Student: The target is ribosomal RNA large subunit methyltransferase E from Deferribacterales, possibly only one domain of it: MYKRKDGYYKKAKHEGFRSRAAYKLSEINNKYRIIKKGDKVLDAGCAPGGWSQAAISIVGDKGLVVGIDILDISPIEAKNFYFIKGNLLDKETLKKSAEICKEYDTVISDAAPNTTGNKLTDHVNSLELVSTVFNFAKEVLKPEGNFLFKLFDGEDREDFIKQLRTSFKKVKIIRPDATRKNSFEIYVVCQGFKK
The starting binder, an 81-residue minibinder, is: MAYEFLLKSAFKRLGKRESRKTKKKSKKPSDREILGIESIARAYKHLSKTPEGREEFYEIAKRATKDNPKAAAYLEKLLGR

This is the structural model for those sequences.
């Protein structure tokens, strides 16, 4: 008999979401090395915090991670982690991030809108979120910096990739294992920001 | 510049990418067109808060509708013509 819904069940489920997200970032980074020890990393749309936790582990004590979200996150205990509750569209959010770290080696985003089940709607909502993140990333990335984000795939993907290539030397698409049923999500790795 | 890709995509949804005129001509907007209209309206509302933003919107929208008569007509309607 499995235990019923109680505080331990909810805590384990929440930690499970963070662990799965952290594993995904680590897997991508093992292949592409977009985050290195000592790096300054911005996690745009960081709630609930899984990619921030993974980034903290990768950058180590001499690195820095700044997480930004309009939603609160559960505390992350690390001396080199800062959280900004803010909207990426607000200039105040950009100002706050610059007060912590003027330029970043890598911007990451596992942010996605709540899905509706309609692929066109979910693609459009994802693209709007990613476009916001991309505009923020261009303001904060160092020359040669990297950008990683999630997108719900759709008709605009190829044109968006073309735009990314005007800003980055390399752009690669990572497609999830075909056996996953969740969605049409892809990850896009951009390297070599042309500032 | 900051909104250029998003607006270009949204305006493109107001016109057909492939010609299918012979079979389905409807006066009601499709789901694709509705999403485009909504995206444009959100961007316009945000950008219109400042004169600089209004000018940015106008310049992007002109480029995005240049070869898309349906989208250009929507732009005229949005601007109060």
């Amino acid at each position: 008999m499995y235990k019923r819904k109680d505080g331990y069940y909810k805590k384990a489920k929440h930690e499970g979401f963070r662990s799965r997200a952290a594993y995904k970032l680590s897997e991508i980074n093992n292949k592409y090395r977009i985050i290195k020890k000592g790096d300054k990393v911005l996690d745009a749309g960081c709630a609930p915090g899984g990619w921030s936790q993974a980034a903290i582990s990768i950058v180590g004590d001499k690195g820095l991670v700044v997480g930004i979200d309009i939603l609160d996150i559960s505390p992350i205990e690390a001396k080199n982690f800062y959280f900004i509750k803010g909207n990426l569209l607000d200039k105040e959010t950009l100002k706050k991030s610059a007060e912590i770290c003027k330029e970043y080696d890598t911007v990451i985003s596992d942010a996605a809108p709540n899905t509706t089940g309609n692929k066109l709607t979910d693609h459009v909502n994802s693209l709007e979120l990613v476009s916001t993140v991309f505009n923020f990333a261009k303001e904060v990335l160092k020359p040669e910096g990297n950008f990683l984000f999630k997108l719900f795939d759709g008709e605009d993907r190829e044109d968006f990739i073309k735009q990314l290539r005007t800003s980055f030397k390399k752009v690669k698409i990572i497609r999830p294992d075909a056996t996953r049923k969740n969605s049409f999500e892809i990850y896009v790795v951009c390297q070599g920001f042309k500032k | 510049m900051a909104y250029e890709f998003l607006l270009k995509s949204a305006f493109k949804r107001l016109g057909k990418r492939e010609s299918r005129k012979t079979k389905k001509k409807s006066k009601k907007p499709s789901d694709r067109e509705i999403l485009g209209i909504e995206s444009i309206a959100r961007a316009y509302k945000h950008l219109s808060k400042t004169p600089e933003g209004r000018e940015e919107f106008y310049e992007i929208a002109k480029r995005a509708t240049k070869d898309n008569p349906k989208a250009a007509a929507y732009l005229e309607k949005l601007l109060g013509r």
Where does the binder sit?

Tutor: It lies mainly on two target helices. One offers Leu120, Thr121, Val124, Leu127, Glu128, Ser131 and Asn135; the other offers Asp156, Asp159, Phe160 and Gln163. Loop residues Leu89, Asn118 and Glu155 border them. The site is therefore greasy in places and strongly acidic in others. The binder covers it with its first two helices and the loop before them. Structures and effects alike are computed, by comparing how well a structure prediction model rates each interface; whether any design really binds is unknown.

Student: Start with Lys12Tyr on binder helix 1 and Leu35Phe on helix 2. Is binding to the target enhanced by this variant?

Tutor: No, predicted binding is greatly diminished, so the starting design stays the reference. There, Lys12 forms a salt bridge with target Asp159, and Leu35 packs against Leu120 and Thr121. The variant has no reliable predicted placement, so its new contacts can't be read. Losing a positive charge opposite Asp159 may contribute, but the two mutations aren't separated.

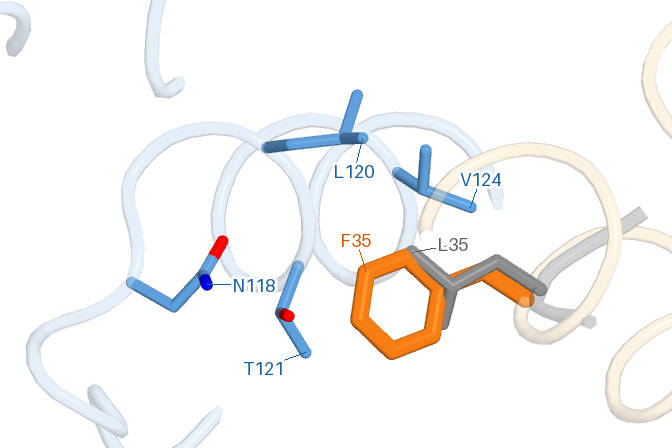
Leu35Phe near target Leu120, Thr121 and Val124, with the old side chain gray, the new one orange and the target's residues blue. Dashes in these pictures mark polar contacts in a single prediction; the discussion ignores those that don't recur across predictions.

Student: Next come Tyr3Phe in the first loop, Phe5Ser and Arg13Gln on helix 1, and Arg42Asp on helix 2. Is this a gain-of-affinity variant?

Tutor: No, it greatly reduces predicted affinity, and the reference is unchanged. Phe5 packs on Leu127, Asp159, Phe160 and Gln163, Arg13 pairs with Glu155 and Asp156, and Arg42 pairs with Glu128. Tyr3 makes only slight contact. The model finds no dependable docking for the variant. Losing a large nonpolar ring and two positive charges is a plausible cause, though the shares are unknown.

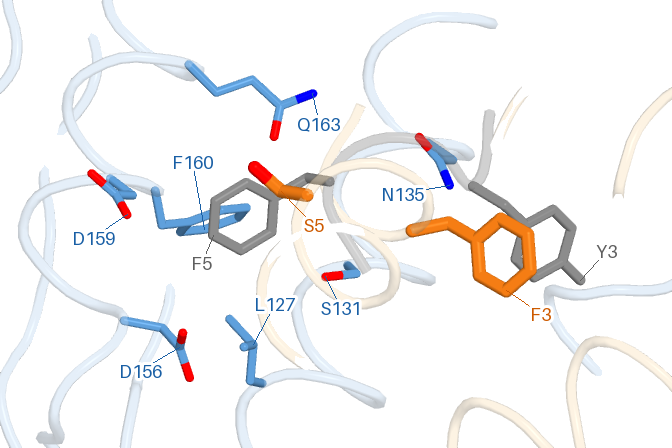
Phe5Ser and Tyr3Phe laid onto the earlier design's pose, near target Leu127, Asp159, Phe160 and Gln163.

Student: Is binding lost with Leu35Ile and Ala43Ile, both on helix 2?

Tutor: No, it's gained, according to the prediction, and both mutations carry forward into a new reference. Leu35 touches Leu120 and Thr121; Ile35 keeps both and adds Val124. Residue 43 has no steady target contact before or after. Arg32 also gains packing on Leu120, while the backbone hydrogen bond from binder Ala2 to Asn135 disappears. The extra nonpolar contact at Val124 may help, but Ala43Ile isn't tested separately.

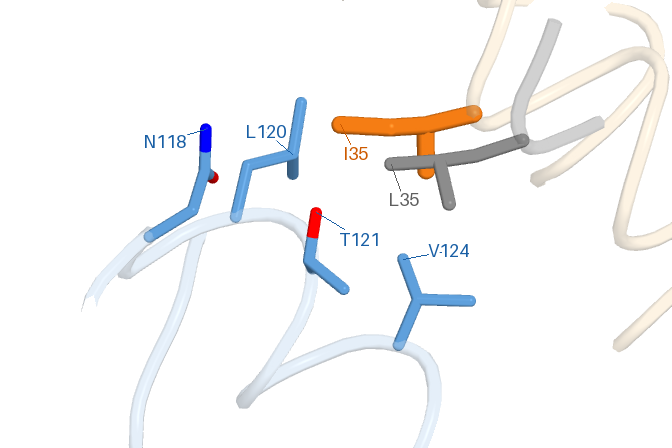
Leu35Ile near target Leu120, Thr121 and Val124.

Student: Now Phe5Asn and Leu6Ser, neighbors on helix 1. Is binding to the target enhanced by this variant?

Tutor: No, it is predicted to be much diminished, and the reference stands. Phe5 now reaches Asp156 as well as its earlier partners, while Leu6 packs on Leu127, Glu128 and Ser131. With both replaced, the predicted docking is no longer trustworthy. Small polar side chains probably can't replace that nonpolar surface, but this doesn't say which loss matters more.

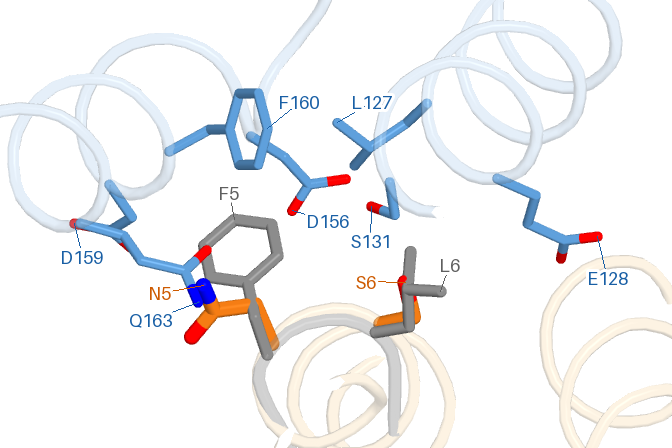
Phe5Asn and Leu6Ser laid onto the earlier design's pose, near target Leu127, Glu128, Asp159 and Phe160.

Student: Is Phe5Lys, Leu6Asn and Arg13Trp on helix 1, with Arg42Asn on helix 2, a gain-of-affinity variant?

Tutor: No, predicted affinity falls sharply, and nothing is carried forward. The mutations remove Phe5 and Leu6 from their packing sites, Arg13 from Glu155 and Asp156, and Arg42 from Glu128. No confident arrangement replaces them. Lys5 brings a positive charge near acidic residues, yet that evidently doesn't rescue the combination; the lost nonpolar surface is one likely reason.

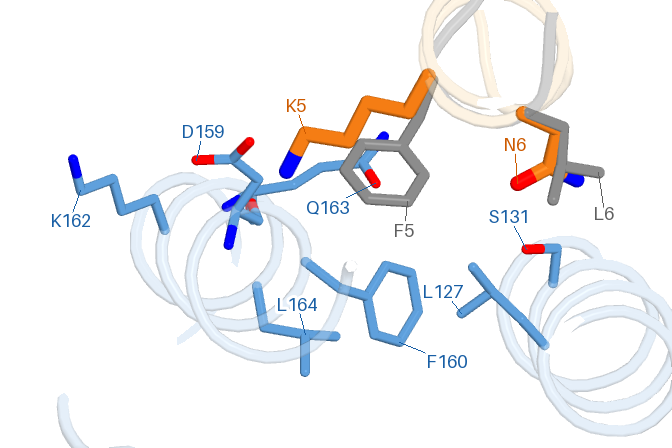
Phe5Lys and Leu6Asn laid onto the earlier design's pose, near target Leu127, Ser131, Asp159 and Phe160.

Student: Is binding lost with Ala2Leu in the first loop and His46Arg on helix 2?

Tutor: No, predicted binding improves, and both mutations join the reference. Ala2 only grazes Ser131, Asn135 and Gln163, whereas Leu2 packs on Asn135. Residue 46 packs on Leu89 as either His or Arg. Leucine's larger side chain may account for the firmer contact at position 2, but the gain belongs to the pair.

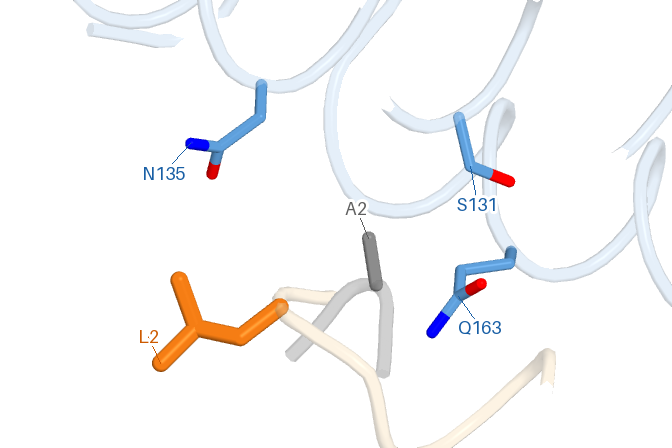
Ala2Leu near target Ser131, Asn135 and Gln163.

Student: Then Phe5Lys returns, this time with Leu6Met. Is binding to the target enhanced by this variant?

Tutor: No, the model predicts a large drop, so the reference remains. Phe5 still covers Leu127, Asp156, Asp159, Phe160 and Gln163, and Leu6 still covers Leu127, Glu128 and Ser131. The variant's own contacts are unresolved. Since methionine keeps position 6 nonpolar, the loss of Phe5's ring is a reasonable suspect, not a proven one.

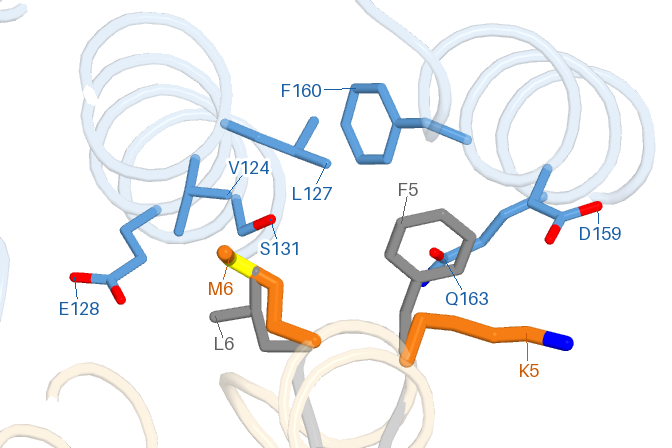
Phe5Lys and Leu6Met near target Leu127, Glu128, Asp159 and Phe160.

Student: Is Phe5Tyr on helix 1, with Arg46Ala on helix 2, a gain-of-affinity variant?

Tutor: No, it is predicted to reduce affinity greatly, and the reference is kept. Tyrosine retains an aromatic ring, but adds a polar hydroxyl where Phe5 packs on Leu127 and Phe160. That may be unwelcome. Arg46Ala also shortens the side chain lying on Leu89, so the blame can't be assigned, and no reliable docked structure helps decide.

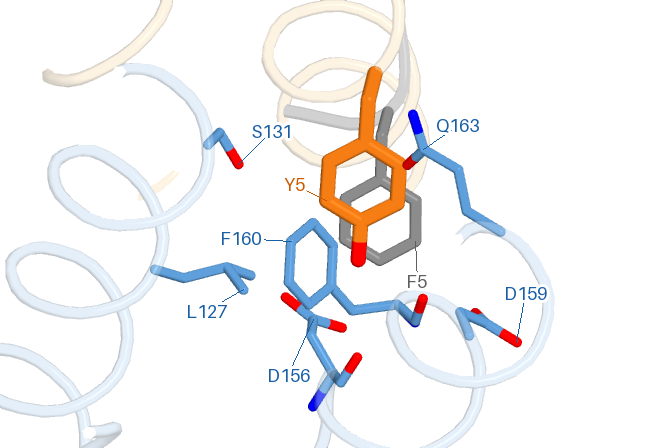
Phe5Tyr near target Leu127, Asp156, Asp159, Phe160 and Gln163.

Student: Is binding lost with Ser9Lys on helix 1 and Asp31Glu on helix 2?

Tutor: No, it's gained in the prediction, and both mutations carry forward. Ser9 has a hydrogen bond to Asp156; Lys9 packs on Asp156 and Asp159 and forms salt bridges with both. Glu31 gains a hydrogen bond to Asn118, where Asp31 has no steady contact. In exchange, Lys12 loses its salt bridge with Asp159 and Arg32 its packing on Leu120. A positive charge at position 9 suits this acidic patch, although Asp31Glu may contribute too.

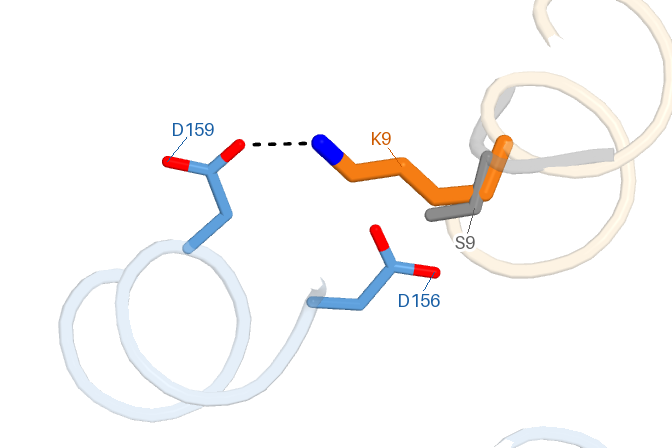
Ser9Lys near target Asp156 and Asp159.

Student: Now Leu6Val on helix 1 and Ser39Pro on helix 2. Is binding to the target enhanced by this variant?

Tutor: No, it is strongly diminished by prediction, and neither mutation is kept. Val6 has only faint contact with Leu127, Glu128 and Ser131. Pro39 loses Ser39's hydrogen bond to Glu128, and Lys9 loses its salt bridge with Asp156. Arg46 gains one with Glu128, evidently not enough. Proline generally fits poorly inside a helix, which may matter here, but the pair leaves that open.

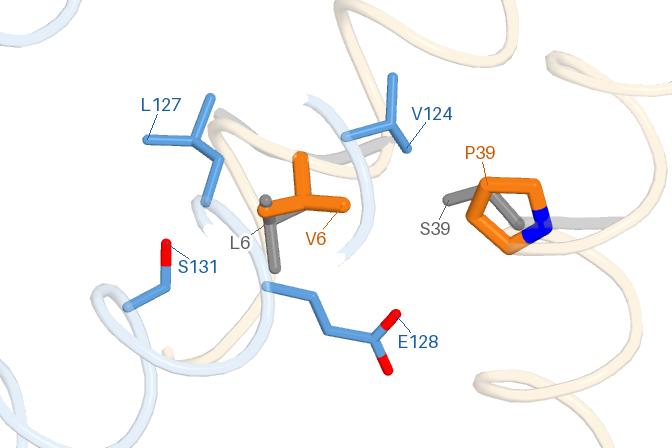
Leu6Val and Ser39Pro near target Val124, Leu127, Glu128 and Ser131.

Student: Is Arg13Lys on helix 1, with Ser39Ala on helix 2, a gain-of-affinity variant?

Tutor: No, predicted affinity is essentially unchanged, so the reference stays as it is. Lys13 preserves the salt bridges with Glu155 and Asp156, as expected from its matching charge. Ala39 gives up the hydrogen bond to Glu128. Arg32 regains packing on Leu120, while Lys9 loses its salt bridge with Asp156. Together, these changes roughly balance.

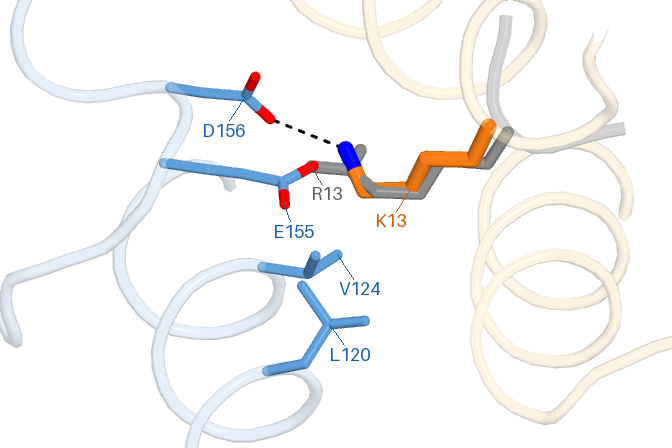
Arg13Lys near target Glu155 and Asp156.

Student: Is binding lost with Leu6Phe on helix 1 and Arg32His on helix 2?

Tutor: Yes, predicted binding declines greatly, and the reference stands. Phe6 gains Val124 but gives up Ser131, while keeping Leu127 and Glu128. His32 packs on Leu120 and has a hydrogen bond to Glu155 in place of Arg32's salt bridge. Histidine is often uncharged, so that pairing may be weaker, but the contacts alone don't explain so large a fall.

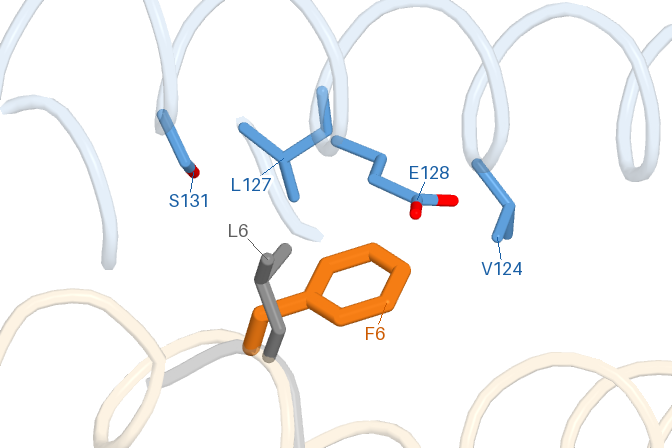
Leu6Phe near target Val124, Leu127, Glu128 and Ser131.

Student: Arg13Lys comes back, now alongside Leu6Ser. Is binding to the target enhanced by this variant?

Tutor: No, a large decrease is predicted, and neither mutation carries forward. Lys13 again keeps both salt bridges. Ser6 swaps Leu6's packing for a hydrogen bond to Ser131. Leu2 gains a backbone hydrogen bond to Asn135 and Tyr3 packs on Leu89, but Leu2 drops Ser131 and Lys9 drops its Asp156 salt bridge. Because Arg13Lys is tolerated alongside Ser39Ala, the missing nonpolar side chain at position 6 is the likelier problem.

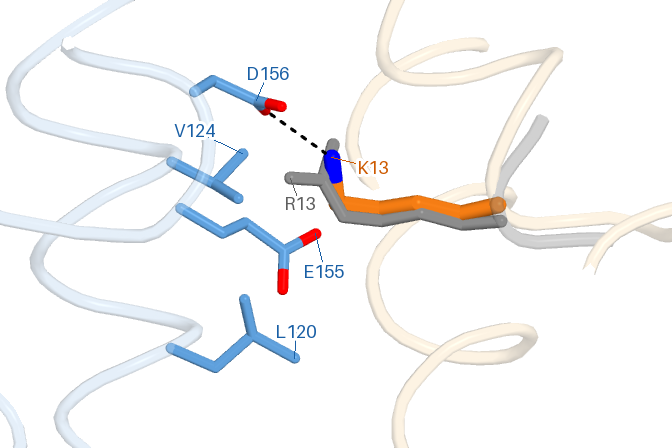
Arg13Lys, from the variant with Leu6Ser, near target Glu155 and Asp156.

Student: Is Met1Tyr at the start of the chain, with Arg13Glu on helix 1, a gain-of-affinity variant?

Tutor: No, it cuts predicted affinity severely, and the reference is unchanged. Met1 has only marginal contact with Gln163, whereas Arg13 pairs with Glu155 and Asp156. Glu13 would put a negative charge beside those two acids, so repulsion is a likely factor. The variant's docking is too uncertain to show what actually happens there.

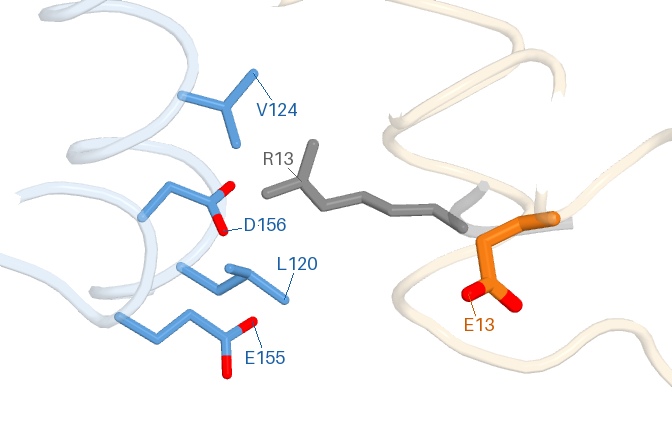
Arg13Glu near target Glu155 and Asp156.

Student: Is binding lost with Leu2Val in the loop, Leu6Ile on helix 1, and Glu31Asp and Ser39Pro on helix 2?

Tutor: Yes, a steep decline is predicted, and all four are left out. Val2 keeps Asn135, adding a backbone hydrogen bond, but loses Ser131. Ile6 loses Leu127, Asp31 loses the hydrogen bond to Asn118, and Pro39 loses the one to Glu128. Lys9's Asp156 salt bridge and Ile35's contact with Thr121 go too. Proline within the helix is again a plausible contributor, not an isolated cause.

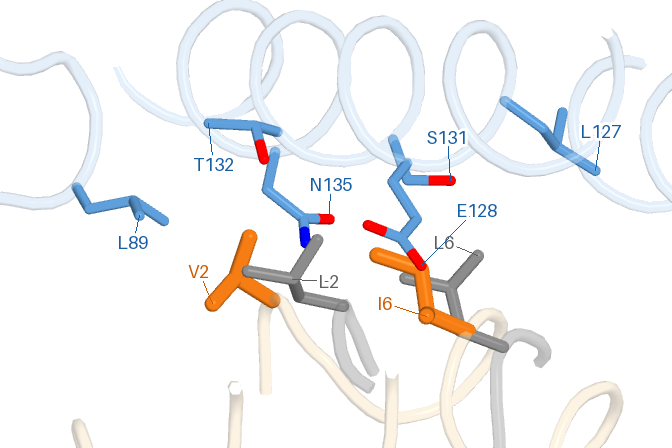
Leu2Val and Leu6Ile near target Leu127, Glu128, Ser131 and Asn135.

Student: Leu6Val returns with Ala71Gly and Tyr74Phe on helix 4 and Arg81Gln at the chain's end. Is binding to the target enhanced by this variant?

Tutor: Yes, enhanced, by prediction, and all four mutations enter the reference. Val6 packs on Leu127 and Glu128 but drops Ser131. Tyr3 now packs on Glu128 and Ser131 and has a hydrogen bond to Thr132. Leu2 loses Ser131, and Phe5 loses Leu127. The smaller valine may leave room for Tyr3. The other three positions have no steady target contact, so their contribution is unexplained.

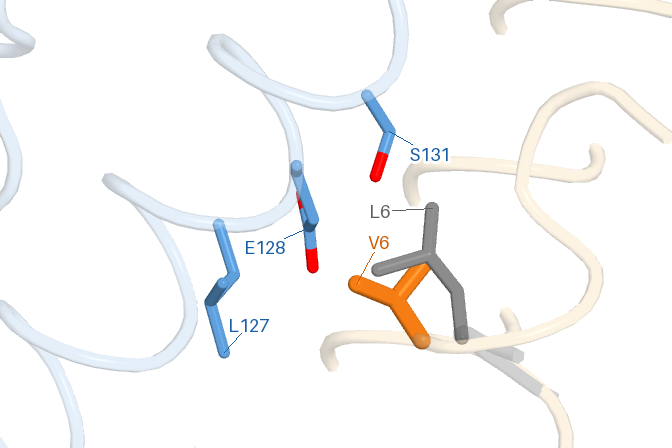
Leu6Val near target Leu127, Glu128 and Ser131.

Student: Is Lys9Ser on helix 1, with Glu31Ser on helix 2, a gain-of-affinity variant?

Tutor: No, predicted affinity drops heavily, and the reference holds. Ser9 has a hydrogen bond to Asp156 but lacks Lys9's salt bridge with Asp159. Ser31 loses the contact with Asn118, and Arg46 comes away from Leu89. Phe5 regains Leu127, without offsetting the rest. The missing positive charge at position 9 probably matters, though Glu31Ser is a second candidate.

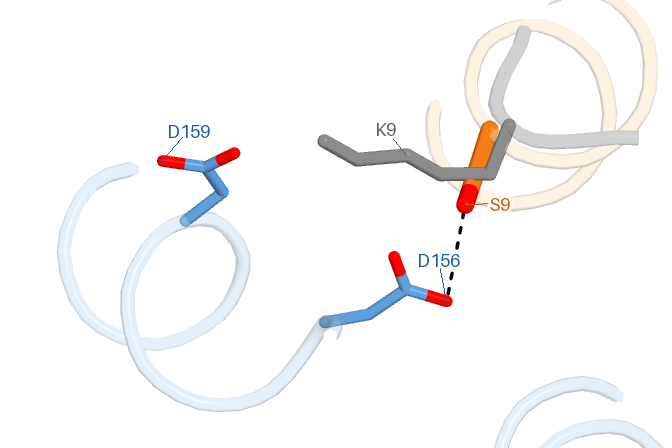
Lys9Ser near target Asp156 and Asp159.

Student: Is binding lost with Phe5Arg on helix 1 and Arg42Lys on helix 2?

Tutor: Yes, predicted binding falls dramatically, and neither mutation is adopted. Phe5 packs on Asp156, Asp159, Phe160 and Gln163; Arg42 has a hydrogen bond to Asn125 and a salt bridge with Glu128. Lys42 would keep the charge, so replacing Phe5's nonpolar ring is the stronger suspect. No settled pose is available to test that.

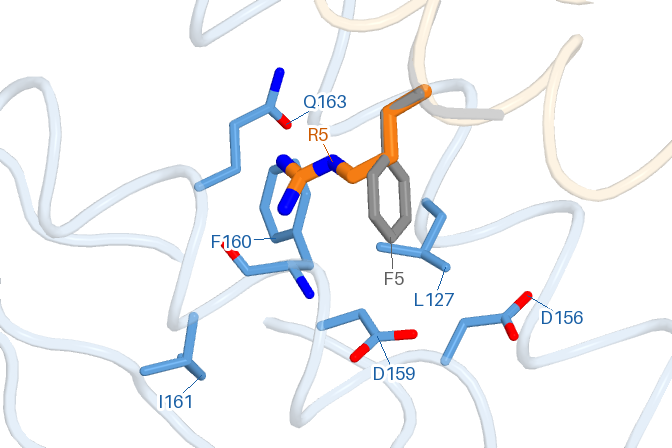
Phe5Arg laid onto the earlier design's pose, near target Asp156, Asp159, Phe160 and Gln163.

Student: Which design is best overall, then?

Tutor: The reference formed with Leu6Val, Ala71Gly, Tyr74Phe and Arg81Gln, which also carries Ala2Leu, Ser9Lys, Asp31Glu, Leu35Ile, Ala43Ile and His46Arg. It is predicted to be far better than the start.
Its sequence is: MLYEFVLKKAFKRLGKRESRKTKKKSKKPSEREIIGIESIARIYKRLSKTPEGREEFYEIAKRATKDNPKGAAFLEKLLGQ

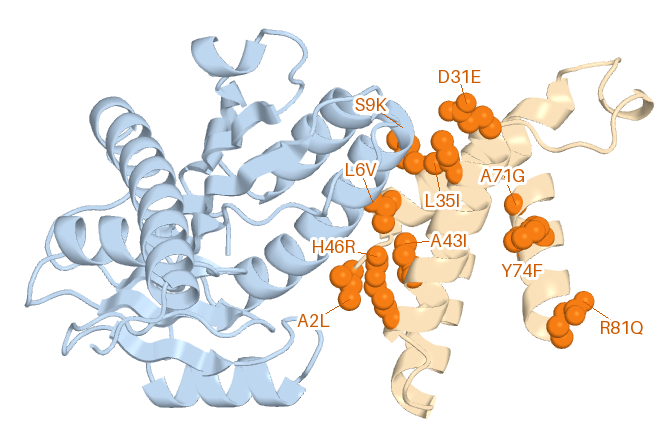
The whole final complex, with the target pale blue, the binder pale orange and the side chains that differ from the start as orange spheres.

Student: What does this target want from a binder?

Tutor: The predictions favor a nonpolar ridge flanked by positive charge. Keep Phe5 against Phe160 and its neighbors: every variant replacing it, even with tyrosine, fares far worse, though always alongside other mutations. At position 6, favor a nonpolar side chain facing Leu127. Valine works in the best design but not beside Ser39Pro, so context matters; serine and asparagine appear only in poor variants. Isoleucine at 35 suits Leu120 and Val124, and leucine at 2 suits Asn135.

For the acidic patch, favor lysine at 9 and arginine at 13, where lysine also seems tolerated; avoid a negative charge at 13. Arg32 and Arg42 pair with Glu155 and Glu128 and are sensible to keep, though their replacements are never tested alone. Arg46 can cover Leu89 and pair with Glu128, while Glu31 can reach Asn118. At 39, serine or alanine looks acceptable, but proline is best avoided: both variants containing it are predicted to be much weaker.